Researcher: The target is a cyclophilin-like domain-containing protein from Pseudomonadota: MKKLLSLLGLAFAFAACAPYSEAREMKVKITLDNQVHYATLADNPSARSLLEKMPFTLPLEDYAASEKIARPSFKLNTAGAPARYQGKPGDITYYAPWGNLALFYKGGPDAGGLIYLGKFDGDYSALNHAKTMTIDVAK

The starting antibody Fv, numbered sequentially along each chain (prefixed H: and L:, with target residues unprefixed), is: VH: EVQLQQSGPELVKPGASVKISCKASVNTTGKYNVNWVKQSHGKSLEWIGRVDNYNGRTFYNQKFKGRVTLTVDRSSTTAHMELLSLTSEDSAVYYCGRWFKYSEKDYWGQGTSVTVSS VL: DIVMTQSPAIMSASLGERVTMTCTASSSVDSFAVHWYQQRPGSSPKLWIYSASSLESGVPGRFSGRGSGTSYSLTISSMEAEDAATYYCHQRSRDTVTFGGGTKLEIK

Predicted starting complex, target first:
């Protein structure tokens, strides 16, 4: 018991360094109008810079009958982002040329300056009609 | 390949209005913006505004707001620009252009010459 | 609106000469939103360089584009007769579009 508790104490010290595996799941809560949703953000500089701005609420506009856009007053970190991305249904992205978040409910073309941030974890059909978005870190 | 055909030249008097059409030669489906650009003789290009084919939403250069109306046909084959209260400063070639926020492809009409003379 | 200021307004170059023209934005613009058009007299503008540095199909390799933020340039490594035209920079940031005043490139 005494030796086992000492080894468990040391193991807990090393296990405290292992929170990196849970940190890979960057979960966020997205409220679309009055409906709560969840999404998983990628582990990249752009997505991390979005997390630093949470919580916030923004109006949503429809663009091209394929995405909802939000126009934050802040810019995301685009350093090291791939040059192009093709938005897929359920994706949460940043379009650097316009400085907007783009939440796809239909697919879009491959576009320069589009950056993947994450995706909705489940049903995102409410996005088709959503007029506002509140986003915050999930607990 | 999309070809944009604009209506023919206009010769008008000061104070009149003009309505220029821009028609695609093929397939009217898909998502695009119709942009309008003014070029006075020997001058630079000046963006007038755009209309989005998928919802009819318009965006205008403030310089032209209140004098210009941009529309797109419900079939999305033809777009129009109407410019009111013309003066000699409005004498120019007017281009329509189709492009989309995410696309690196542009399609341009041949231009429509508008001459305002007393 | 973001103002695009081109310089020089008019320039001349001899055949084979290196040509550089500039475009300055009044505030920072993402390079993917900056494009260049070539226009010959009597013709519609043609997309020439897109996203600051990518050549449109059919554009000769002697052309290049550079820039980020507020500062952009178009370079012709060796002037050819067919390069005499007016070049416009242009930005598509947000819902509005602006063009530079143009650089008219002439053969000396």
């Amino acid at each position: 018991m005494k030796k086992l508790l000492s080894l468990l104490g040391l193991a807990f010290a090393f296990a405290a360094c292992a929170p990196y595996s849970e940190a890979r799941e960057m979960k966020v809560k997205i409220t679309l109008d009055n409906q709560v949703h969840y999404a998983t953000l990628a582990d990249n500089p752009s997505a991390r810079s979005l997390l630093e701005k949470m919580p916030f609420t923004l109006p949503l506009e429809d663009y091209a009958a394929s995405e909802k856009i939000a126009r934050p007053s802040f810019k995301l970190n685009t350093a090291g982002a791939p040059a192009r991305y093709q938005g897929k249904p359920g994706d949460i992205t940043y379009y650097a040329p316009w400085g907007n978040l783009a939440l796809f409910y239909k697919g879009g073309p491959d576009a320069g300056g589009l950056i993947y941030l994450g995706k909705f974890d489940g049903d995102y059909s409410a996005l088709n009609h959503a007029k506002t978005m509140t986003i915050d870190v999930a607990k | 390949e999309v070809q944009l055909q604009q209506s023919g030249p206009e010769l008008v008097k000061p104070g009149a209005s003009v309505k220029i059409s821009c028609k695609a030669s093929v397939n009217t489906t898909g998502k695009y913006n119709v942009n309008w650009v003014k070029q006075s003789h020997g001058k630079s290009l000046e963006w007038i505004g755009r209309v989005d084919n998928y919802n009819g939403r318009t965006f205008y250069n403030q310089k032209f707001k209140g004098r210009v109306t941009l529309t797109v046909d419900r079939s999305s084959t033809t777009a129009h620009m109407e410019l009111l209260s013309l003066t000699s400063e409005d004498s120019a070639v007017y281009y329509c252009g189709r492009w989309f926020k995410y696309s690196e492809k542009d399609y341009w009409g041949q231009g429509t010459s508008v001459t305002v003379s007393s | 609106d973001i103002v695009m200021t081109q310089s020089p307004a008019i320039m001349s170059a001899s055949l084979g000469e290196r040509v550089t023209m500039t475009c300055t934005a009044s505030s920072s613009v993402d390079s993917f939103a900056v494009h260049w058009y070539q226009q010959r007299p009597g013709s519609s503008p043609k997309l020439w360089i897109y996203s600051a540095s990518s050549l449109e199909s059919g554009v000769p390799g002697r052309f290049s584009g550079r820039g980020s933020g507020t500062s952009y340039s178009l370079t012709i490594s060796s002037m050819e007769a067919e390069d005499a035209a007016t070049y416009y920079c242009h930005q598509r940031s947000r819902d509005t579009v602006t063009f530079g005043g143009g650089t008219k490139l002439e053969i000396k």

Modeller: All structures and outcomes here are computed predictions, not laboratory measurements.

Researcher: In the first round, is L:D30M/L:F32Q likely to strengthen binding?

Modeller: No, it is predicted to weaken it greatly. In the parent sequence, L:D30 rests against A96 and P97, and L:F32 covers A83, G112 and G113. The variant cannot be placed reliably. Glutamine may suit that small-residue surface less than a flat ring does, but neither substitution is tested alone.

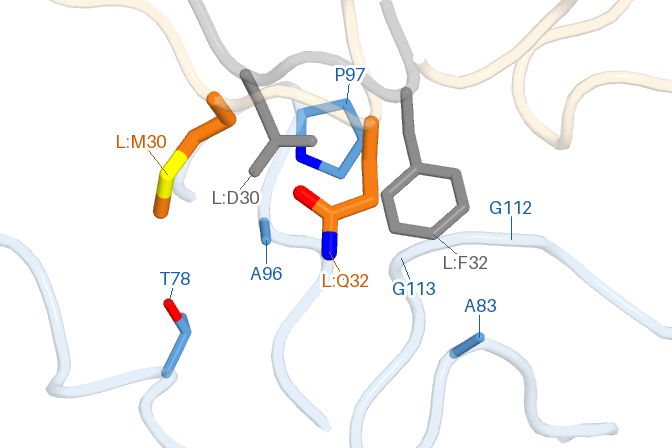
L:D30M/L:F32Q near A83, A96 and P97, with old side chains gray, new ones orange and target residues blue. Each close-up shows one of several predicted models, with close polar atoms joined by dashes; the text counts only contacts that most of the models share.

Researcher: Does H:K101I/L:D30R reduce affinity?

Modeller: Yes, predicted affinity drops sharply. H:K101 forms a salt bridge with E67 and a hydrogen bond to N100, both impossible for isoleucine's side chain. L:D30R reverses a charge beside A96 and P97. Either could matter, but there is no dependable pose to inspect.

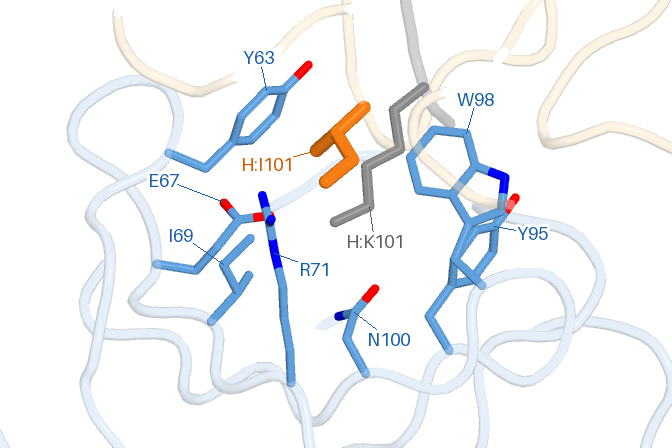
H:K101I with Y63, E67, Y95 and N100.

Researcher: Could H:E104D/L:R92F weaken the interaction?

Modeller: Unlikely; it is predicted to strengthen it, and this becomes the parent sequence. The shorter H:D104 gives up a salt bridge with R84, while L:R92F trades a backbone hydrogen bond to W98 for packing against P97. The pose shifts, bringing H:R50 onto W98 and H:Y102 onto Y63 and A64, although H:F100 and H:K101 lose contacts. Aromatic rings pair well with proline, which may contribute.

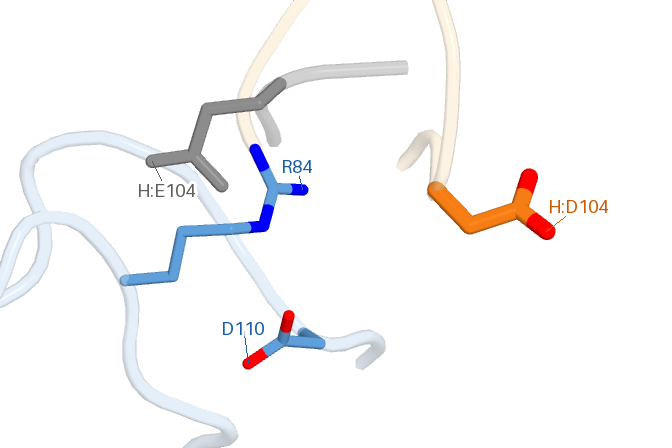
H:E104D near R84 and D110, with the old binder laid onto the new pose.

Researcher: Tell me if H:R57N/H:Y102I compromises binding.

Modeller: No, predicted binding is about the same, so the parent sequence stays. H:N57 loses the E61 salt bridge. H:I102 keeps only Y63 from tyrosine's broad footprint, which includes a hydrogen bond to E67. W98 regains H:K101 but loses H:R50. The contacts don't explain why this costs so little.

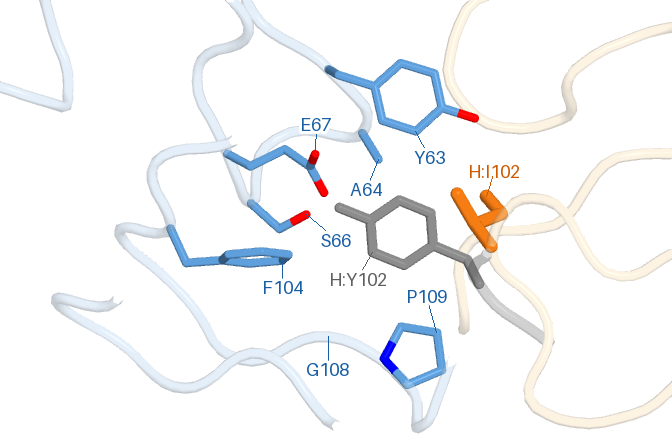
H:Y102I with Y63, E67 and P109.

Researcher: Is L:A33F/L:F92L likely to hurt the interaction?

Modeller: Yes, the prediction is much worse. L:A33 and L:F92 both lie against P97, and the variant has no trustworthy placement. Phenylalanine may overcrowd alanine's space, while leucine removes a flat face from the proline.

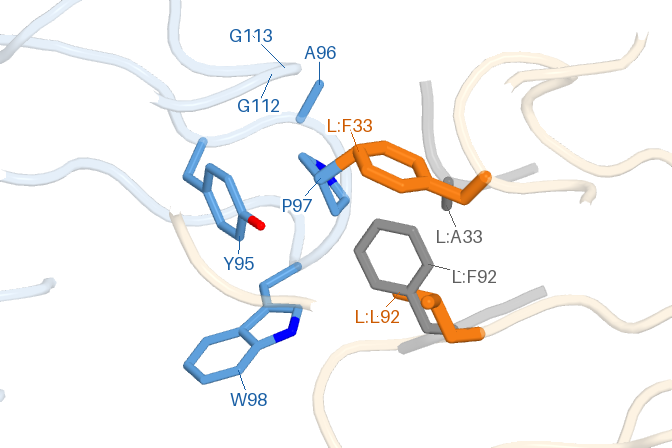
L:A33F/L:F92L around A96, P97 and W98.

Researcher: Is H:K31Q/H:Y102Q a poorer binder than the parent sequence?

Modeller: No, it is modelled as equivalent, and is not kept. H:Q31 stays on A64, hydrogen bonding to its backbone instead of to S66. H:Q102 loses the E67 bond but still meets Y63 and P109, again suggesting that this parent can spare the tyrosine.

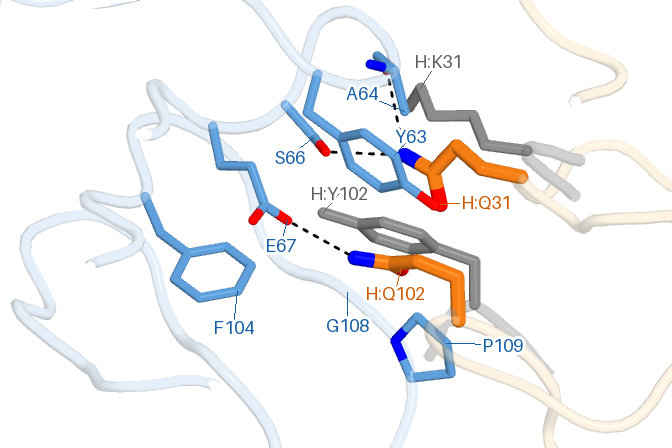
H:K31Q/H:Y102Q with Y63, A64, S66 and P109.

Researcher: Is H:Y54F/L:S54M likely to strengthen binding?

Modeller: No, it is predicted to be neutral, leaving the parent sequence unchanged. H:F54 covers Y63 and A64 as tyrosine does, so the hydroxyl seems dispensable here. The longer L:M54 turns a glancing contact with A83 into packing, without evident benefit.

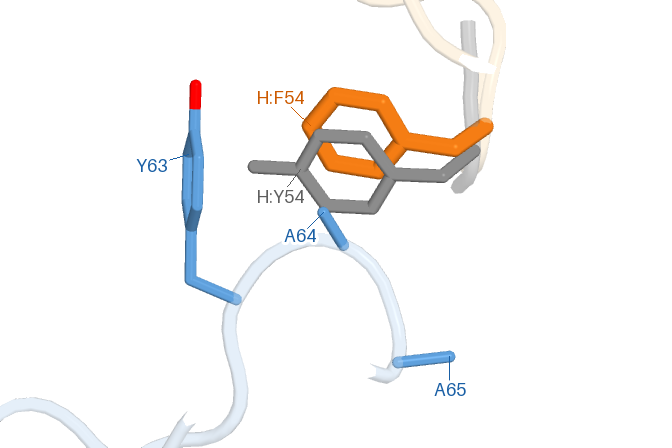
H:Y54F beside Y63, A64 and A65.

Researcher: Does H:K31N/H:Y54I reduce affinity?

Modeller: Yes, it reduces computed affinity. H:N31 preserves the A64 and S66 contacts and adds a bond to A64's backbone. H:I54, however, sits on A64 and A65 and no longer reaches Y63. Since phenylalanine is tolerated there, lost ring-to-ring packing is a plausible cause.

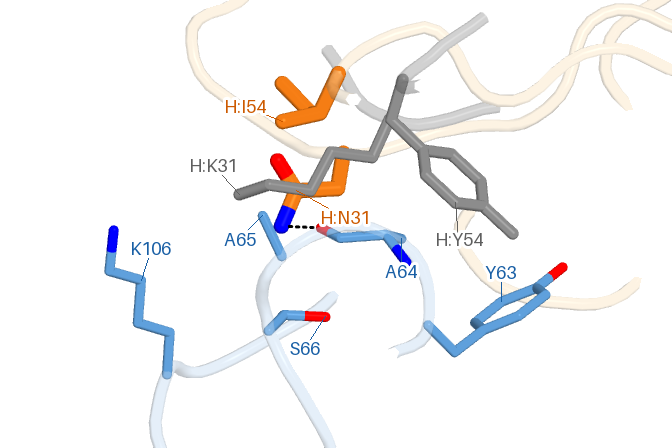
H:K31N/H:Y54I with Y63, A64, A65 and S66.

Researcher: Could H:K31D/H:Y54F weaken the interaction?

Modeller: Unlikely; it is expected to stay similar, and the parent sequence stands. H:F54 again holds Y63 and A64, while H:D31 keeps A64 but drops the S66 bond. Tolerance of a charge reversal suggests that H:K31's charge matters little.

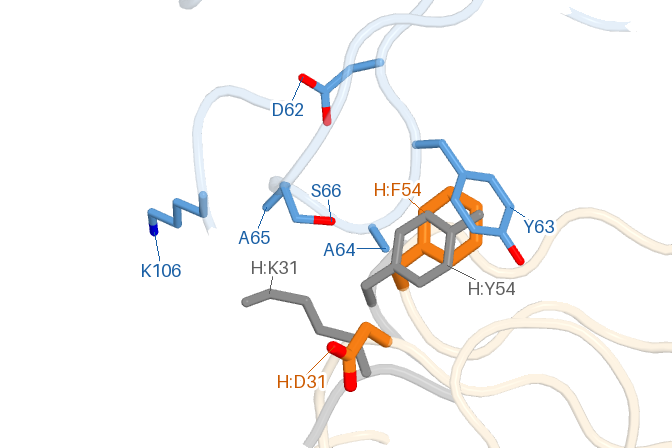
H:K31D/H:Y54F with Y63, A64 and S66.

Researcher: Tell me if H:F100Y/L:S93Q compromises binding.

Modeller: It doesn't; predicted binding strengthens, and both substitutions carry forward. H:F100 only grazes Y95, whereas H:Y100 settles against W98, which H:K101 also regains. L:Q93 stays peripheral, brushing K75 and P97 instead of P97 and W98. Better enclosure of the tryptophan may explain the gain, despite H:R57 approaching the similarly charged R71.

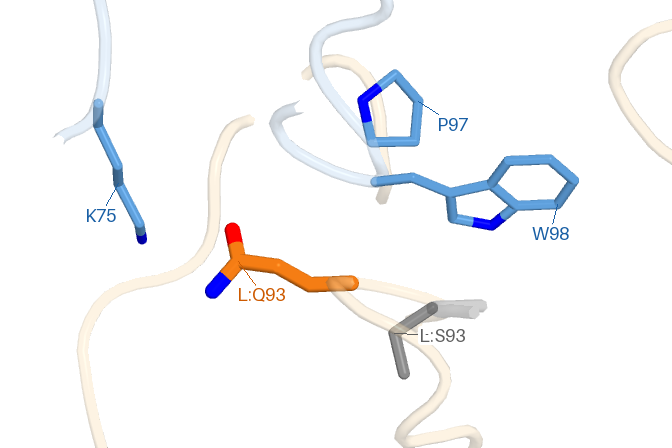
L:S93Q near K75, P97 and W98.

Researcher: Is H:N53S/H:K101Y likely to hurt the interaction?

Modeller: No, it is predicted to help, giving a new parent sequence. H:Y101 replaces lysine's salt bridge to E67 with a hydrogen bond, keeps Y95 and W98, and adds Y63 and P109. Tyrosine plausibly suits this site by serving both the aromatic residues and the acid. Neither H:N53 nor H:S53 contacts the target consistently, but neighbouring H:D52 and H:Y54 gain hydrogen bonds to Y63 and D62 respectively, so serine could help indirectly.

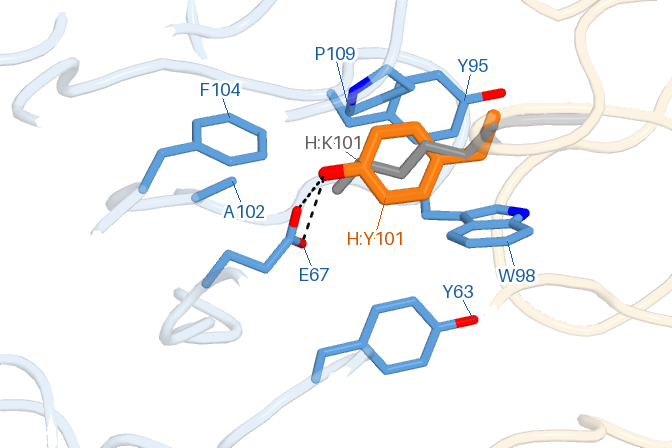
H:K101Y among Y63, E67, Y95, W98 and P109.

Researcher: Is H:Y102I/L:D95P a poorer binder than this parent sequence?

Modeller: Yes, far poorer in the prediction. H:I102 retains Y63 and P109 but loses the E67 bond, and H:Y101 stops packing against E67 and P109. L:P95 forfeits the salt bridge to R71. The earlier tolerance of H:Y102I points toward the proline, although the parent has since changed.

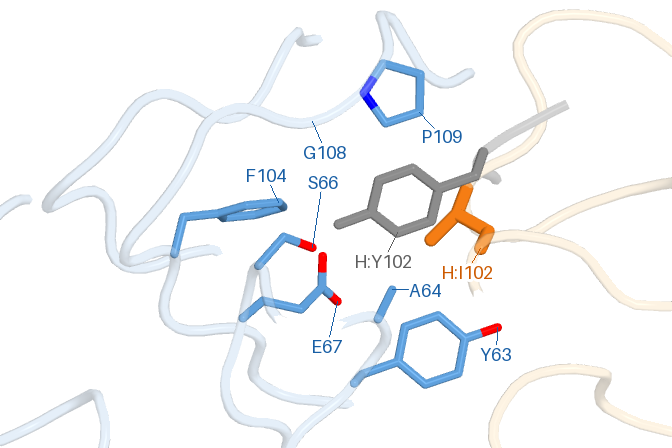
H:Y102I with Y63, E67, G108 and P109.

Researcher: Is H:Y54G/H:Y101F likely to strengthen binding?

Modeller: No, modelled binding is much weaker. H:G54 gives up the D62 bond and the packing along Y63 to A65, merely skimming A65. H:F101 stays among the aromatics but lacks the hydroxyl that bonds to E67. H:D52 also leaves Y63. This round cannot separate those losses.

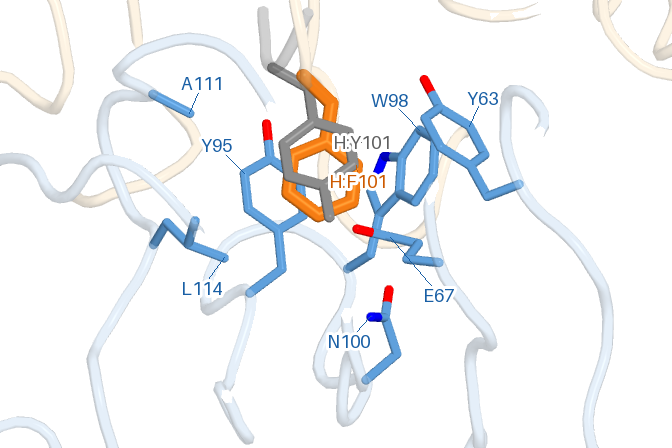
H:Y101F with Y63, E67, Y95, W98 and L114.

Researcher: Does H:Y101L/H:Y102E reduce affinity?

Modeller: Yes, expected affinity falls steeply. H:L101 keeps only Y95 and W98, and H:E102 scarcely reaches P109. Both tyrosines' bonds to E67 and their packing against Y63 disappear, and E67 may also repel the new glutamate.

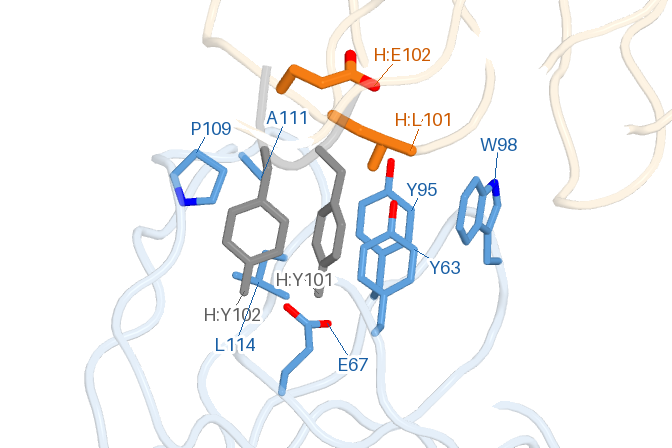
H:Y101L/H:Y102E with Y63, E67, W98 and P109.

Researcher: Could H:R57E/L:R94F weaken the interaction?

Modeller: Yes, a large loss is predicted. L:F94 keeps the backbone bond to P97, adds K75 and W98 contacts, and removes a positive charge near R71, which all looks favorable. H:E57 loses the E61 salt bridge. Asparagine loses it too without apparent harm in an earlier round, so repulsion between the acids is a likelier explanation.

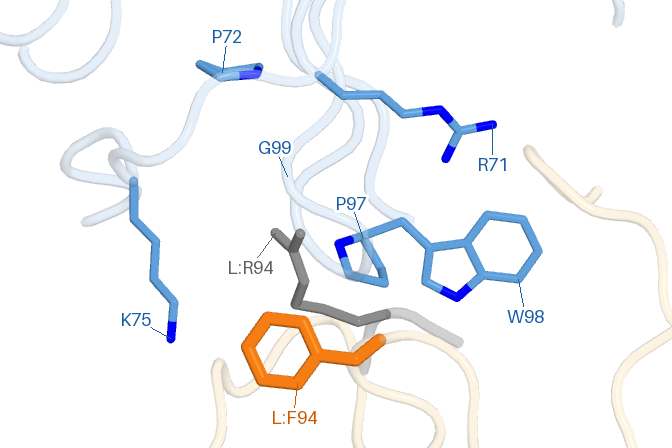
L:R94F near R71, K75, P97 and W98.

Researcher: Tell me if H:D52F/L:D30L compromises binding.

Modeller: Yes, predicted binding is badly compromised. H:F52 touches Y63 and W98 but cannot make aspartate's hydrogen bond to Y63, and H:N33 loses its own bond there. L:L30 exchanges a hydrogen bond to T78 for contact with A96. Nonpolar packing apparently fails to replace these polar links.

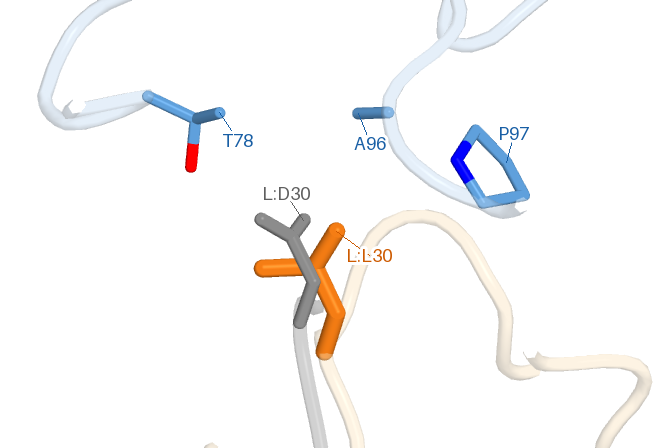
L:D30L beside T78, A96 and P97.

Researcher: Which design is best overall?

Modeller: The one carrying H:N53S/H:F100Y/H:K101Y/H:E104D/L:R92F/L:S93Q, with a confidently modelled interface and far better predicted binding than the start: VH: EVQLQQSGPELVKPGASVKISCKASVNTTGKYNVNWVKQSHGKSLEWIGRVDSYNGRTFYNQKFKGRVTLTVDRSSTTAHMELLSLTSEDSAVYYCGRWYYYSDKDYWGQGTSVTVSS VL: DIVMTQSPAIMSASLGERVTMTCTASSSVDSFAVHWYQQRPGSSPKLWIYSASSLESGVPGRFSGRGSGTSYSLTISSMEAEDAATYYCHQFQRDTVTFGGGTKLEIK

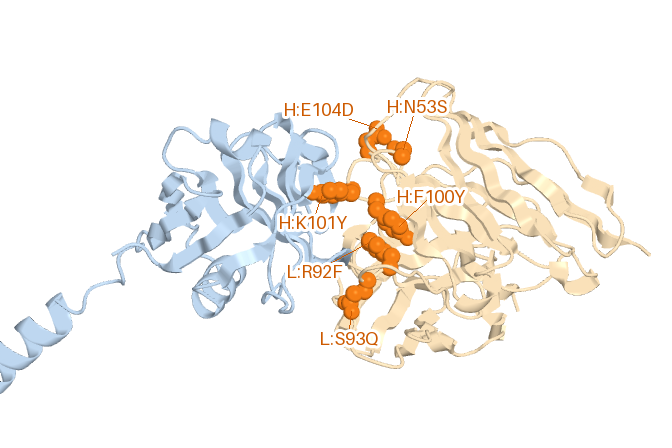
The whole final complex, target pale blue and binder pale orange, with side chains that differ from the start as orange spheres.

Researcher: What does this target want from a binder?

Modeller: The predictions favor aromatic packing supported by matched polar partners, though paired substitutions make each position's role an inference. At the centre, they favor tyrosine at H:101, among Y63, Y95 and W98 and bonded to E67, with H:Y100 against W98 and a ring at H:54 against Y63. Around P97, they favor aromatic L:F32 and L:F92 beside a small L:A33.

The polar pairs worth preserving are H:D52 with Y63, L:D30 with T78, and L:D95 with R71. H:31 accepts varied polar residues, and H:102 tolerates isoleucine or glutamine, at least alongside H:K101. The predictions argue against acids at H:57 or H:102, near E61 and E67, against stripping the rings from H:54 or H:101, and against trading those paired aspartates for nonpolar side chains.